The site on this target, a DUF4375 domain-containing protein from Ilumatobacter sp., poses a mixed chemical problem. Acidic side chains lie among exposed aromatic and aliphatic groups, amides and glycines, and a binder must repay the cost of stripping water from whichever polar groups it covers. The starting design is a 63-residue minibinder.

Target sequence: MAGEATTEGGDPWVLYSQLALADPTSWTSAQRALVAIGGLRTEVNNGGFEQYFFNSAGNLAEHAVAAALANGEPALADLVRCAIAVLGNGYTPEWTTRQDMVVEVDSSAFASLDAEFYDLEAVADLDDLMRRLAAAISSA

Starting binder sequence: MTKEEFIELIERLRGKMFPELEKEDKKLIRDYRQENPEVLEKFGYLNLSDPEAVDAFIEWLRQ

Computed backbone of the complex, before any changes:
């Protein structure tokens, strides 16, 4: 019998998917961190930081920065912080207001940051980051 | 815009990355979601490049 019946034996993307469908007011801090990182990876890989900020995952951008820093991924945290800075004083976790801003941004504004994210996915072990975040949920 | 017109828009944009969209189309998506809050609440994001997400979203809209 495998001794990996904990979060290391589970798929953090399954847990992410379940939490993403749940009521955000029910999330613990550990759950929110996993959702923040999973949403970031999903949206940026599928449509860049522009899509990330257009959609609800972008509500959690500051939480993604915090989760990356707390878990030894300062390059990821810095990248997300730079992406937030593209929106400047207009970044808000309030989705409706943020959409109004995002539709006016020049799509090229995120191009180099998207490329940097792709490079990080290739060299940083972000799958391990998500496993660690999922493990923190199980021990909480 | 009507729900059917919105579905036709989403079908036309299917498979595109969000930065590839024209600003006019981005604004139409924003407007529809803001005018139809249940659409916003049902799906927390619109992921045009993910065909399973698009299919599920359209299926839900047609209920």
């Amino acid at each position: 019998m495998a001794g990996e019946a904990t979060t290391e034996g589970g798929d953090p993307w399954v847990l992410y998917s379940q939490l993403a469908l749940a009521d955000p007011t029910s999330w613990t801090s550990a759950q929110r961190a996993l959702v923040a990182i999973g949403g970031l990876r999903t949206e940026v890989n599928n449509g860049g930081f522009e899509q990330y900020f257009f959609n609800s995952a972008g509500n959690l951008a500051e939480h993604a920065v915090a989760a990356a820093l707390a878990n030894g991924e300062p390059a990821l945290a810095d990248l997300v912080r730079c992406a937030i800075a593209v929106l400047g004083n207009g970044y808000t976790p309030e989705w409706t207001t943020r959409q109004d801003m995002v539709v006016e941004v020049d799509s090229s504004a995120f191009a180099s940051l998207d490329a940097e994210f792709y490079d990080l996915e290739a060299v940083a072990d972000l799958d391990d980051l998500m496993r660690r975040l999922a493990a923190a949920i199980s021990s909480a | 815009m009507t729900k059917e017109e919105f579905i036709e828009l989403i079908e036309r944009l299917r498979g595109k990355m969000f930065p590839e969209l024209e600003k006019e189309d981005k604004k139409l998506i924003r407007d529809y979601r803001q005018e139809n809050p249940e659409v916003l609440e049902k799906f927390g994001y619109l992921n045009l490049s993910d065909p399973e997400a698009v299919d599920a979203f359209i299926e839900w809209l047609r209920q």

All structures here are computational predictions, and every outcome is a calculated assessment of the interface rather than a measurement. Each candidate carries mutations in the binder and is compared with the parent sequence, the best design up to that point.

Arg30Tyr scores far below the parent sequence. In the binder's second helix, Arg30 forms a salt bridge with target Asp100 and lies against target Gln99 and Val103. Tyrosine cannot supply that positive charge, which may be why the candidate has no reliably predicted binding mode.

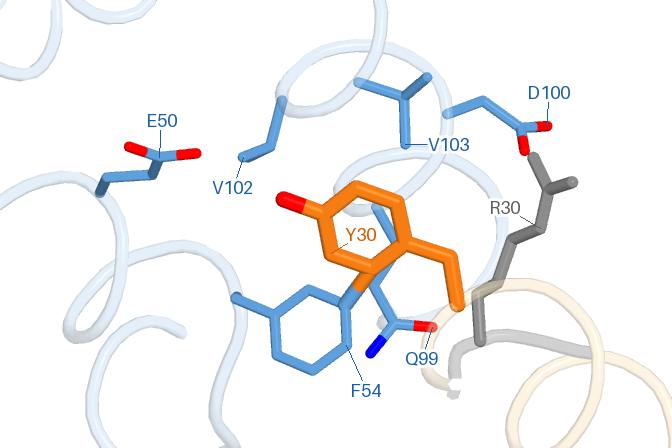
Arg30Tyr beside target Gln99, Asp100 and Val103, with the old side chain in gray, the new one in orange and target residues in blue. Here and below, any dashes link polar atoms that lie close in one sampled model; only those that persist from model to model count as bonds in the text.

Lys27Glu, in the same helix, scores about level with the parent sequence, which is retained. The salt bridge to target Glu104 gives way to two neighboring negative charges, while contact with target Val103 persists. This ion pair appears to contribute little, perhaps because water screens it.

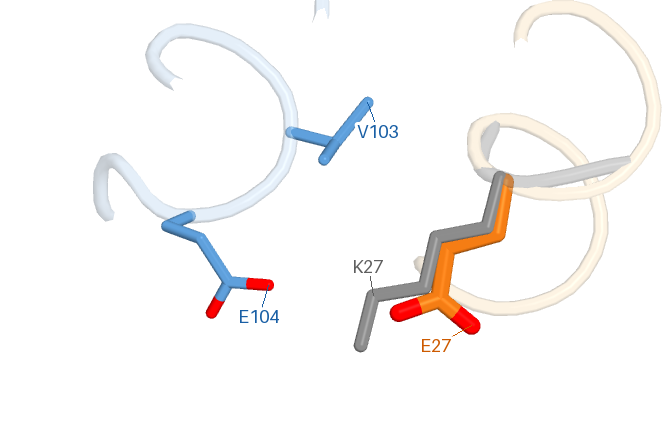
Lys27Glu with target Val103 and Glu104.

With Lys26Glu, the candidate scores far below the parent sequence. Binder Lys26 pairs with target Glu50, hydrogen-bonds to target Ser107 and rests on target Val103. After the reversal, the complex cannot be modelled with confidence. Unlike its neighbor, this lysine seems to occupy a site that depends on positive charge.

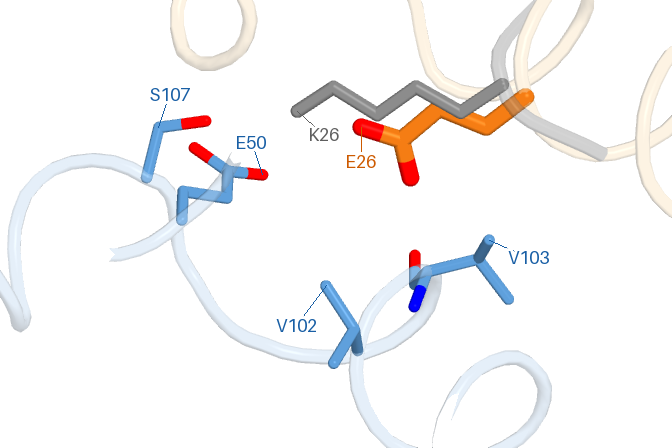
Lys26Glu laid onto the parent's pose, with target Glu50, Val103 and Ser107.

Lys26Ala with Tyr45His also scores far below the parent sequence, and its placement on the target is uncertain. Alanine removes the charge and reach of Lys26, while histidine replaces a loop tyrosine that lies against target Glu43. Losing the lysine is a plausible cause, but the two effects are not separated.

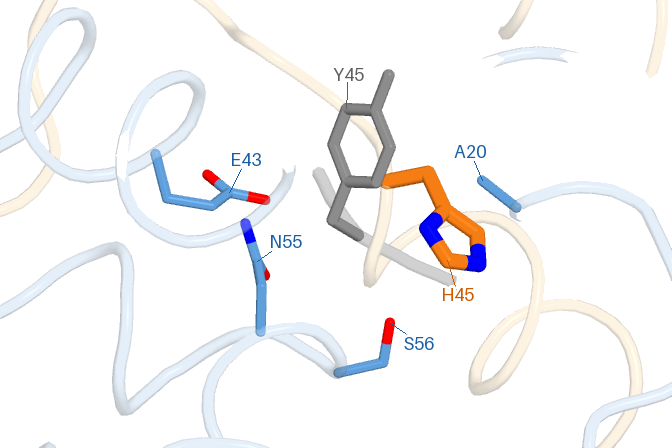
Tyr45His laid onto the parent's pose, with target Glu43, Asn55 and Ser56.

Pro19Ile and Asn47Tyr together score far below the parent sequence. Both are loop positions: binder Pro19 sits on target Gly47 and hydrogen-bonds through its backbone to target Ser107, and binder Asn47 touches target Asn46. The candidate yields no dependable pose, and either larger side chain could be disrupting the fit.

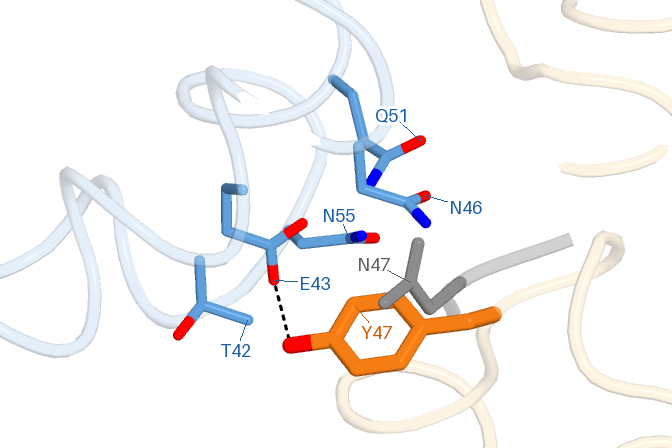
Asn47Tyr with target Glu43, Asn46, Gln51 and Asn55.

The candidate carrying Met17Asn and Lys23Arg scores below the parent sequence. Arg23, in the second helix, improves on a marginal lysine contact by hydrogen-bonding to the backbone of target Val103 and Glu104. However, the shorter Asn17 only grazes target Asn46, on which the loop methionine rested. Binder Lys26 also leaves target Val103, and binder Arg33 loses its bond to the backbone of target Phe54. The new hydrogen bonds apparently do not offset these losses.

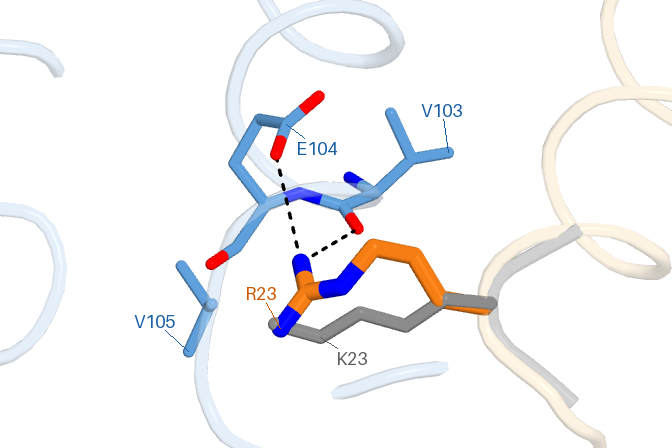
Lys23Arg with target Val103, Glu104 and Val105.

Pro19Phe alone scores below the parent sequence. The ring makes only glancing contact with target Gly47, Glu50 and Ser107, the backbone bond to Ser107 disappears, and binder Lys26 no longer rests on target Val103. A bulky residue probably keeps this loop from seating closely.

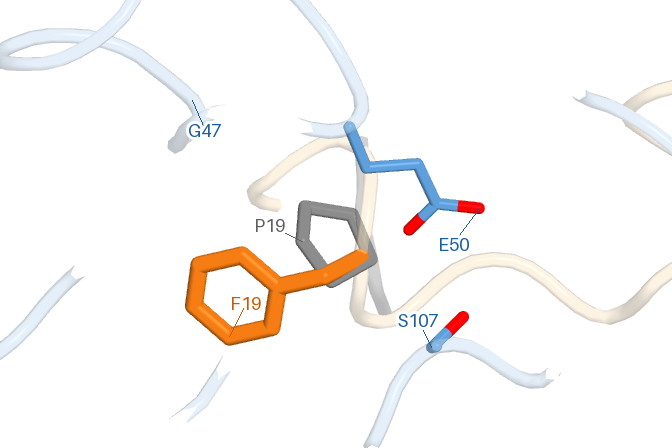
Pro19Phe with target Gly47, Glu50 and Ser107.

Met17Arg with Tyr45Asn scores above the parent sequence, and both mutations are carried forward. Binder Arg17 replaces simple packing on target Asn46 with hydrogen bonds to that residue's backbone and to target Tyr118. Binder Asn45 trades the tyrosine's contact with target Glu43 for hydrogen bonds to target Ser56 and the backbone of Ser56 and Ala57. Although binder Lys26 loses contact with target Val103, both loops now satisfy exposed polar groups. This likely explains the gain, but neither mutation can be credited alone.

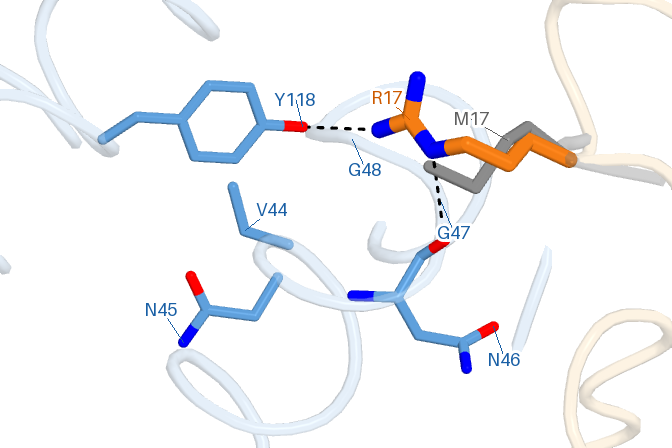
Met17Arg with target Asn46, Gly47 and Tyr118.

Combining Arg30Tyr with Asp50Leu gives a candidate that scores far below the new parent sequence and has no trustworthy docking geometry. Binder Asp50, in a loop, has only a faint contact with target Asn46, whereas Arg30 bridges to target Asp100 and lies on target Phe54 and Val103. The earlier result for tyrosine alone suggests that position 30 is sufficient to explain the drop.

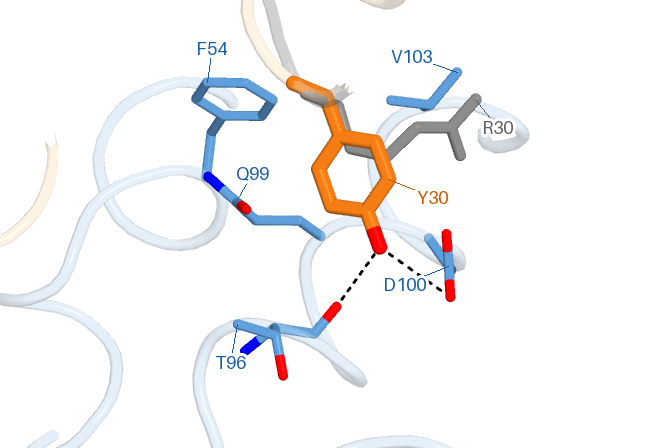
Arg30Tyr with target Phe54, Asp100 and Val103.

Arg33Leu scores above the parent sequence and replaces it. Leucine gives up the arginine's hydrogen bonds to target Asn55 and the Phe54 backbone but stays against the Phe54 side chain. Elsewhere, binder Lys23 engages target Glu104 and binder Gln34 bonds to target Gln99, while binder Arg30 loses its contact with Gln99. A compact, helix-favoring hydrocarbon may cover the aromatic ring at a lower desolvation cost than a charged group.

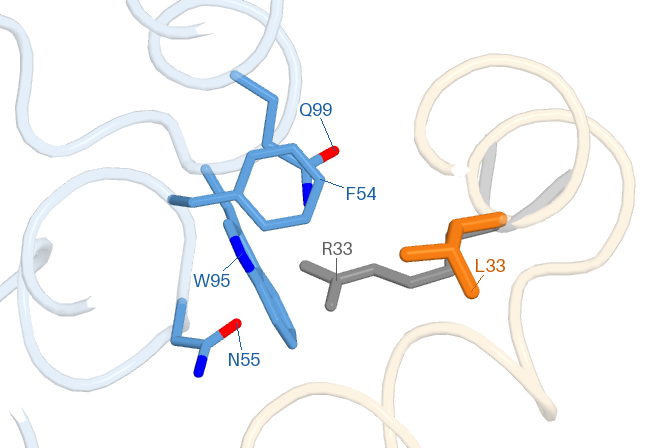
Arg33Leu with target Phe54, Asn55, Trp95 and Gln99.

Arg30Phe scores far below the parent sequence, leaving the binder without a well-defined position on the target. A ring might seem suited to target Phe54 and Val103, but it cannot replace the salt bridge to target Asp100. As with tyrosine, lost charge and an inflexible shape could both contribute.

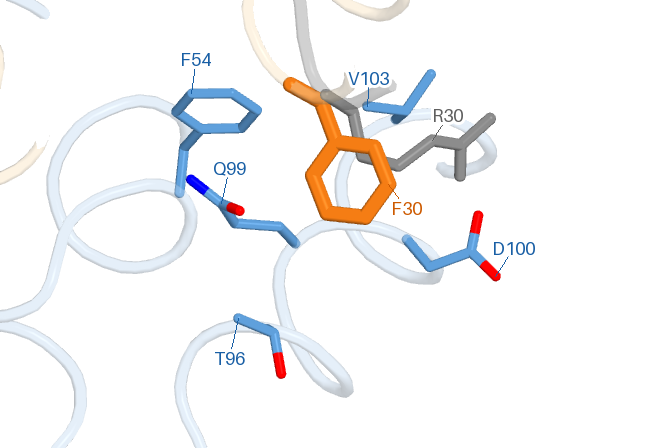
Arg30Phe with target Phe54, Asp100 and Val103.

The pair Leu33Phe and Asn47Ser scores far below the parent sequence. Binder Phe33 still meets target Phe54, but the shorter Ser47 scarcely reaches target Asn46. Binder Arg30 regains target Gln99, while binder Arg17, Pro19 and Lys23 lose contacts with target Gly47, Ser107 and Glu104, respectively. These scattered losses suggest a shift of the whole binder, which either mutation could cause.

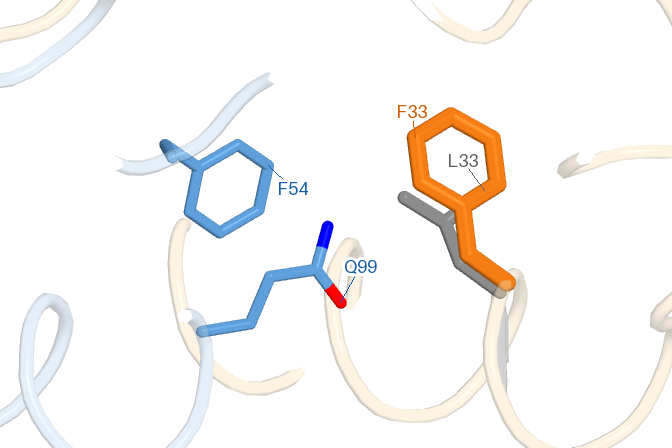
Leu33Phe with target Phe54 and Gln99.

Leu33Trp with Gln34Tyr likewise scores far below the parent sequence. Tryptophan extends the packing from target Phe54 to Trp95 and Gln99. Tyr34, however, holds no persistent contact, whereas the glutamine hydrogen-bonds to target Gln99, Asp100 and the Thr96 backbone. Binder Lys23 also leaves target Glu104, and binder Phe43 leaves target Phe54. The extra aromatic surface does not appear to compensate.

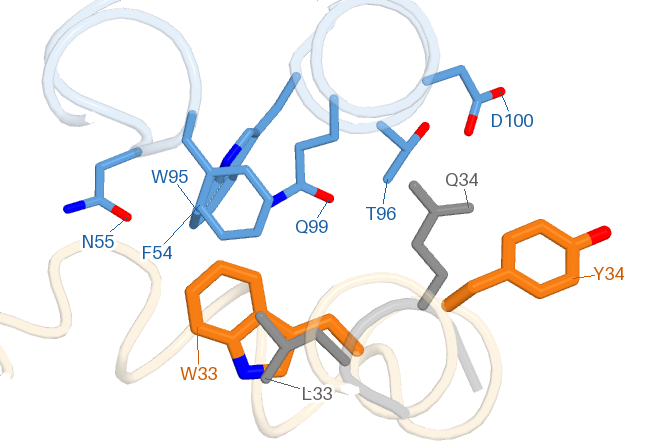
Leu33Trp and Gln34Tyr with target Phe54, Trp95, Thr96, Gln99 and Asp100.

With Phe18Tyr and Pro19Arg, the candidate scores far below the parent sequence. Tyr18 preserves the phenylalanine's packing on target Glu50, Gln51 and Phe54. Arg19 bonds to the backbone of target Gly47, but the link to target Ser107 is lost, and binder Arg17 detaches from target Gly47 and Tyr118. Bulk at position 19 may again displace the loop, though the added hydroxyl at 18 could also matter.

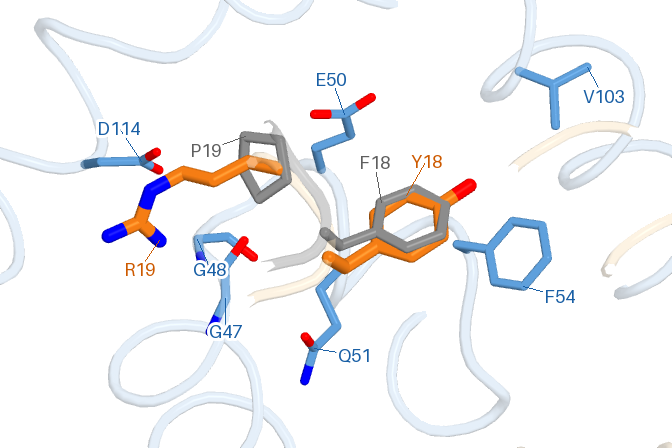
Phe18Tyr and Pro19Arg with target Gly47, Glu50, Gln51 and Phe54.

Pro19Ser scores above the parent sequence and is carried forward. Serine keeps the backbone hydrogen bond to target Ser107 while giving up the packing on target Gly47. In the other contacting loop, binder Gly44 gains a backbone bond with target Ser56, and binder Asn45 settles against target Glu43 and Asn55. A small, less constrained residue may let both loops seat better, although the local contacts alone do not explain the gain.

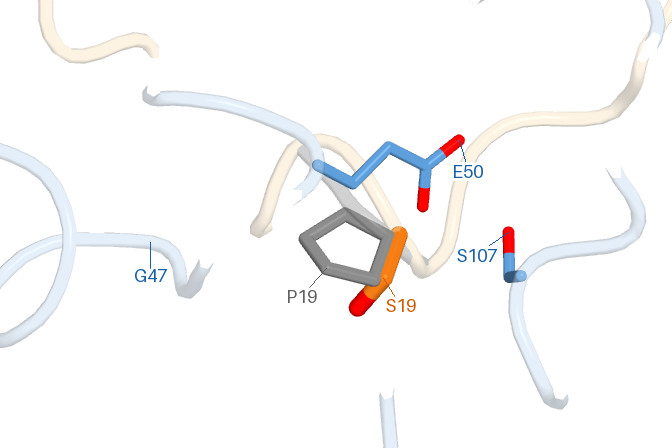
Pro19Ser with target Gly47, Glu50 and Ser107.

Gln34Asp scores below the parent sequence, which is retained. The shorter aspartate sustains none of the glutamine's bonds to target Thr96, Gln99 and Asp100. Binder Lys23 gains a salt bridge and Arg30 a hydrogen bond, but binder Phe18, Lys27 and Ile29 each lose a packing contact. Aspartate cannot donate side-chain hydrogen bonds, and its charge is probably unwelcome near target Asp100.

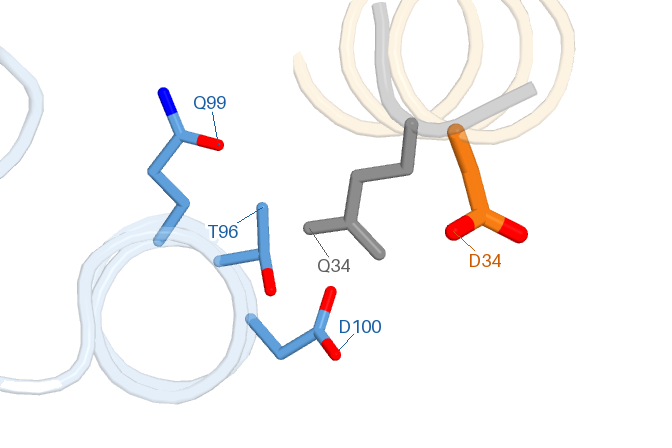
Gln34Asp with target Thr96, Gln99 and Asp100.

The best design overall carries Met17Arg, Pro19Ser, Arg33Leu and Tyr45Asn. It scores far above the starting design, and its interface is predicted with confidence.

Final binder sequence: MTKEEFIELIERLRGKRFSELEKEDKKLIRDYLQENPEVLEKFGNLNLSDPEAVDAFIEWLRQ

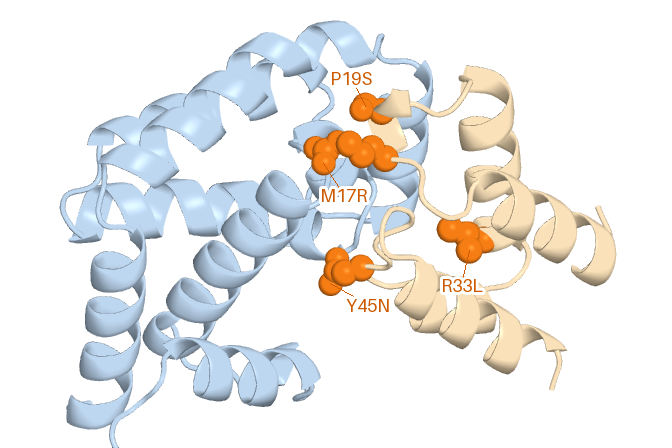
The whole final complex, with the target in pale blue, the binder in pale orange and side chains that differ from the start as orange spheres.

The predictions favor a binder whose second helix presents Lys26 to target Glu50 and Arg30 to target Asp100, with Gln34 supplying a long, neutral hydrogen-bonding side chain to target Thr96, Gln99 and Asp100. The charge at binder position 27 matters much less. Around target Phe54, they favor leucine at binder position 33, alongside Phe18, Ile29 and Phe43, which contact the same residue but are not tested individually. In the binder's loops, they favor a small residue at 19 that preserves the backbone bond to target Ser107, and the polar pair Arg17 and Asn45, reaching target Asn46 and Tyr118 on one side and Ser56 and Ala57 on the other.

The changes to avoid, by these predictions, are charge reversal at binder position 26, aromatic rings at 30, bulk at 19 and a short acidic residue at 34. Aromatic residues at 33 and 34 and replacements for binder Asn47 also look unfavorable, though they appear only in paired mutations.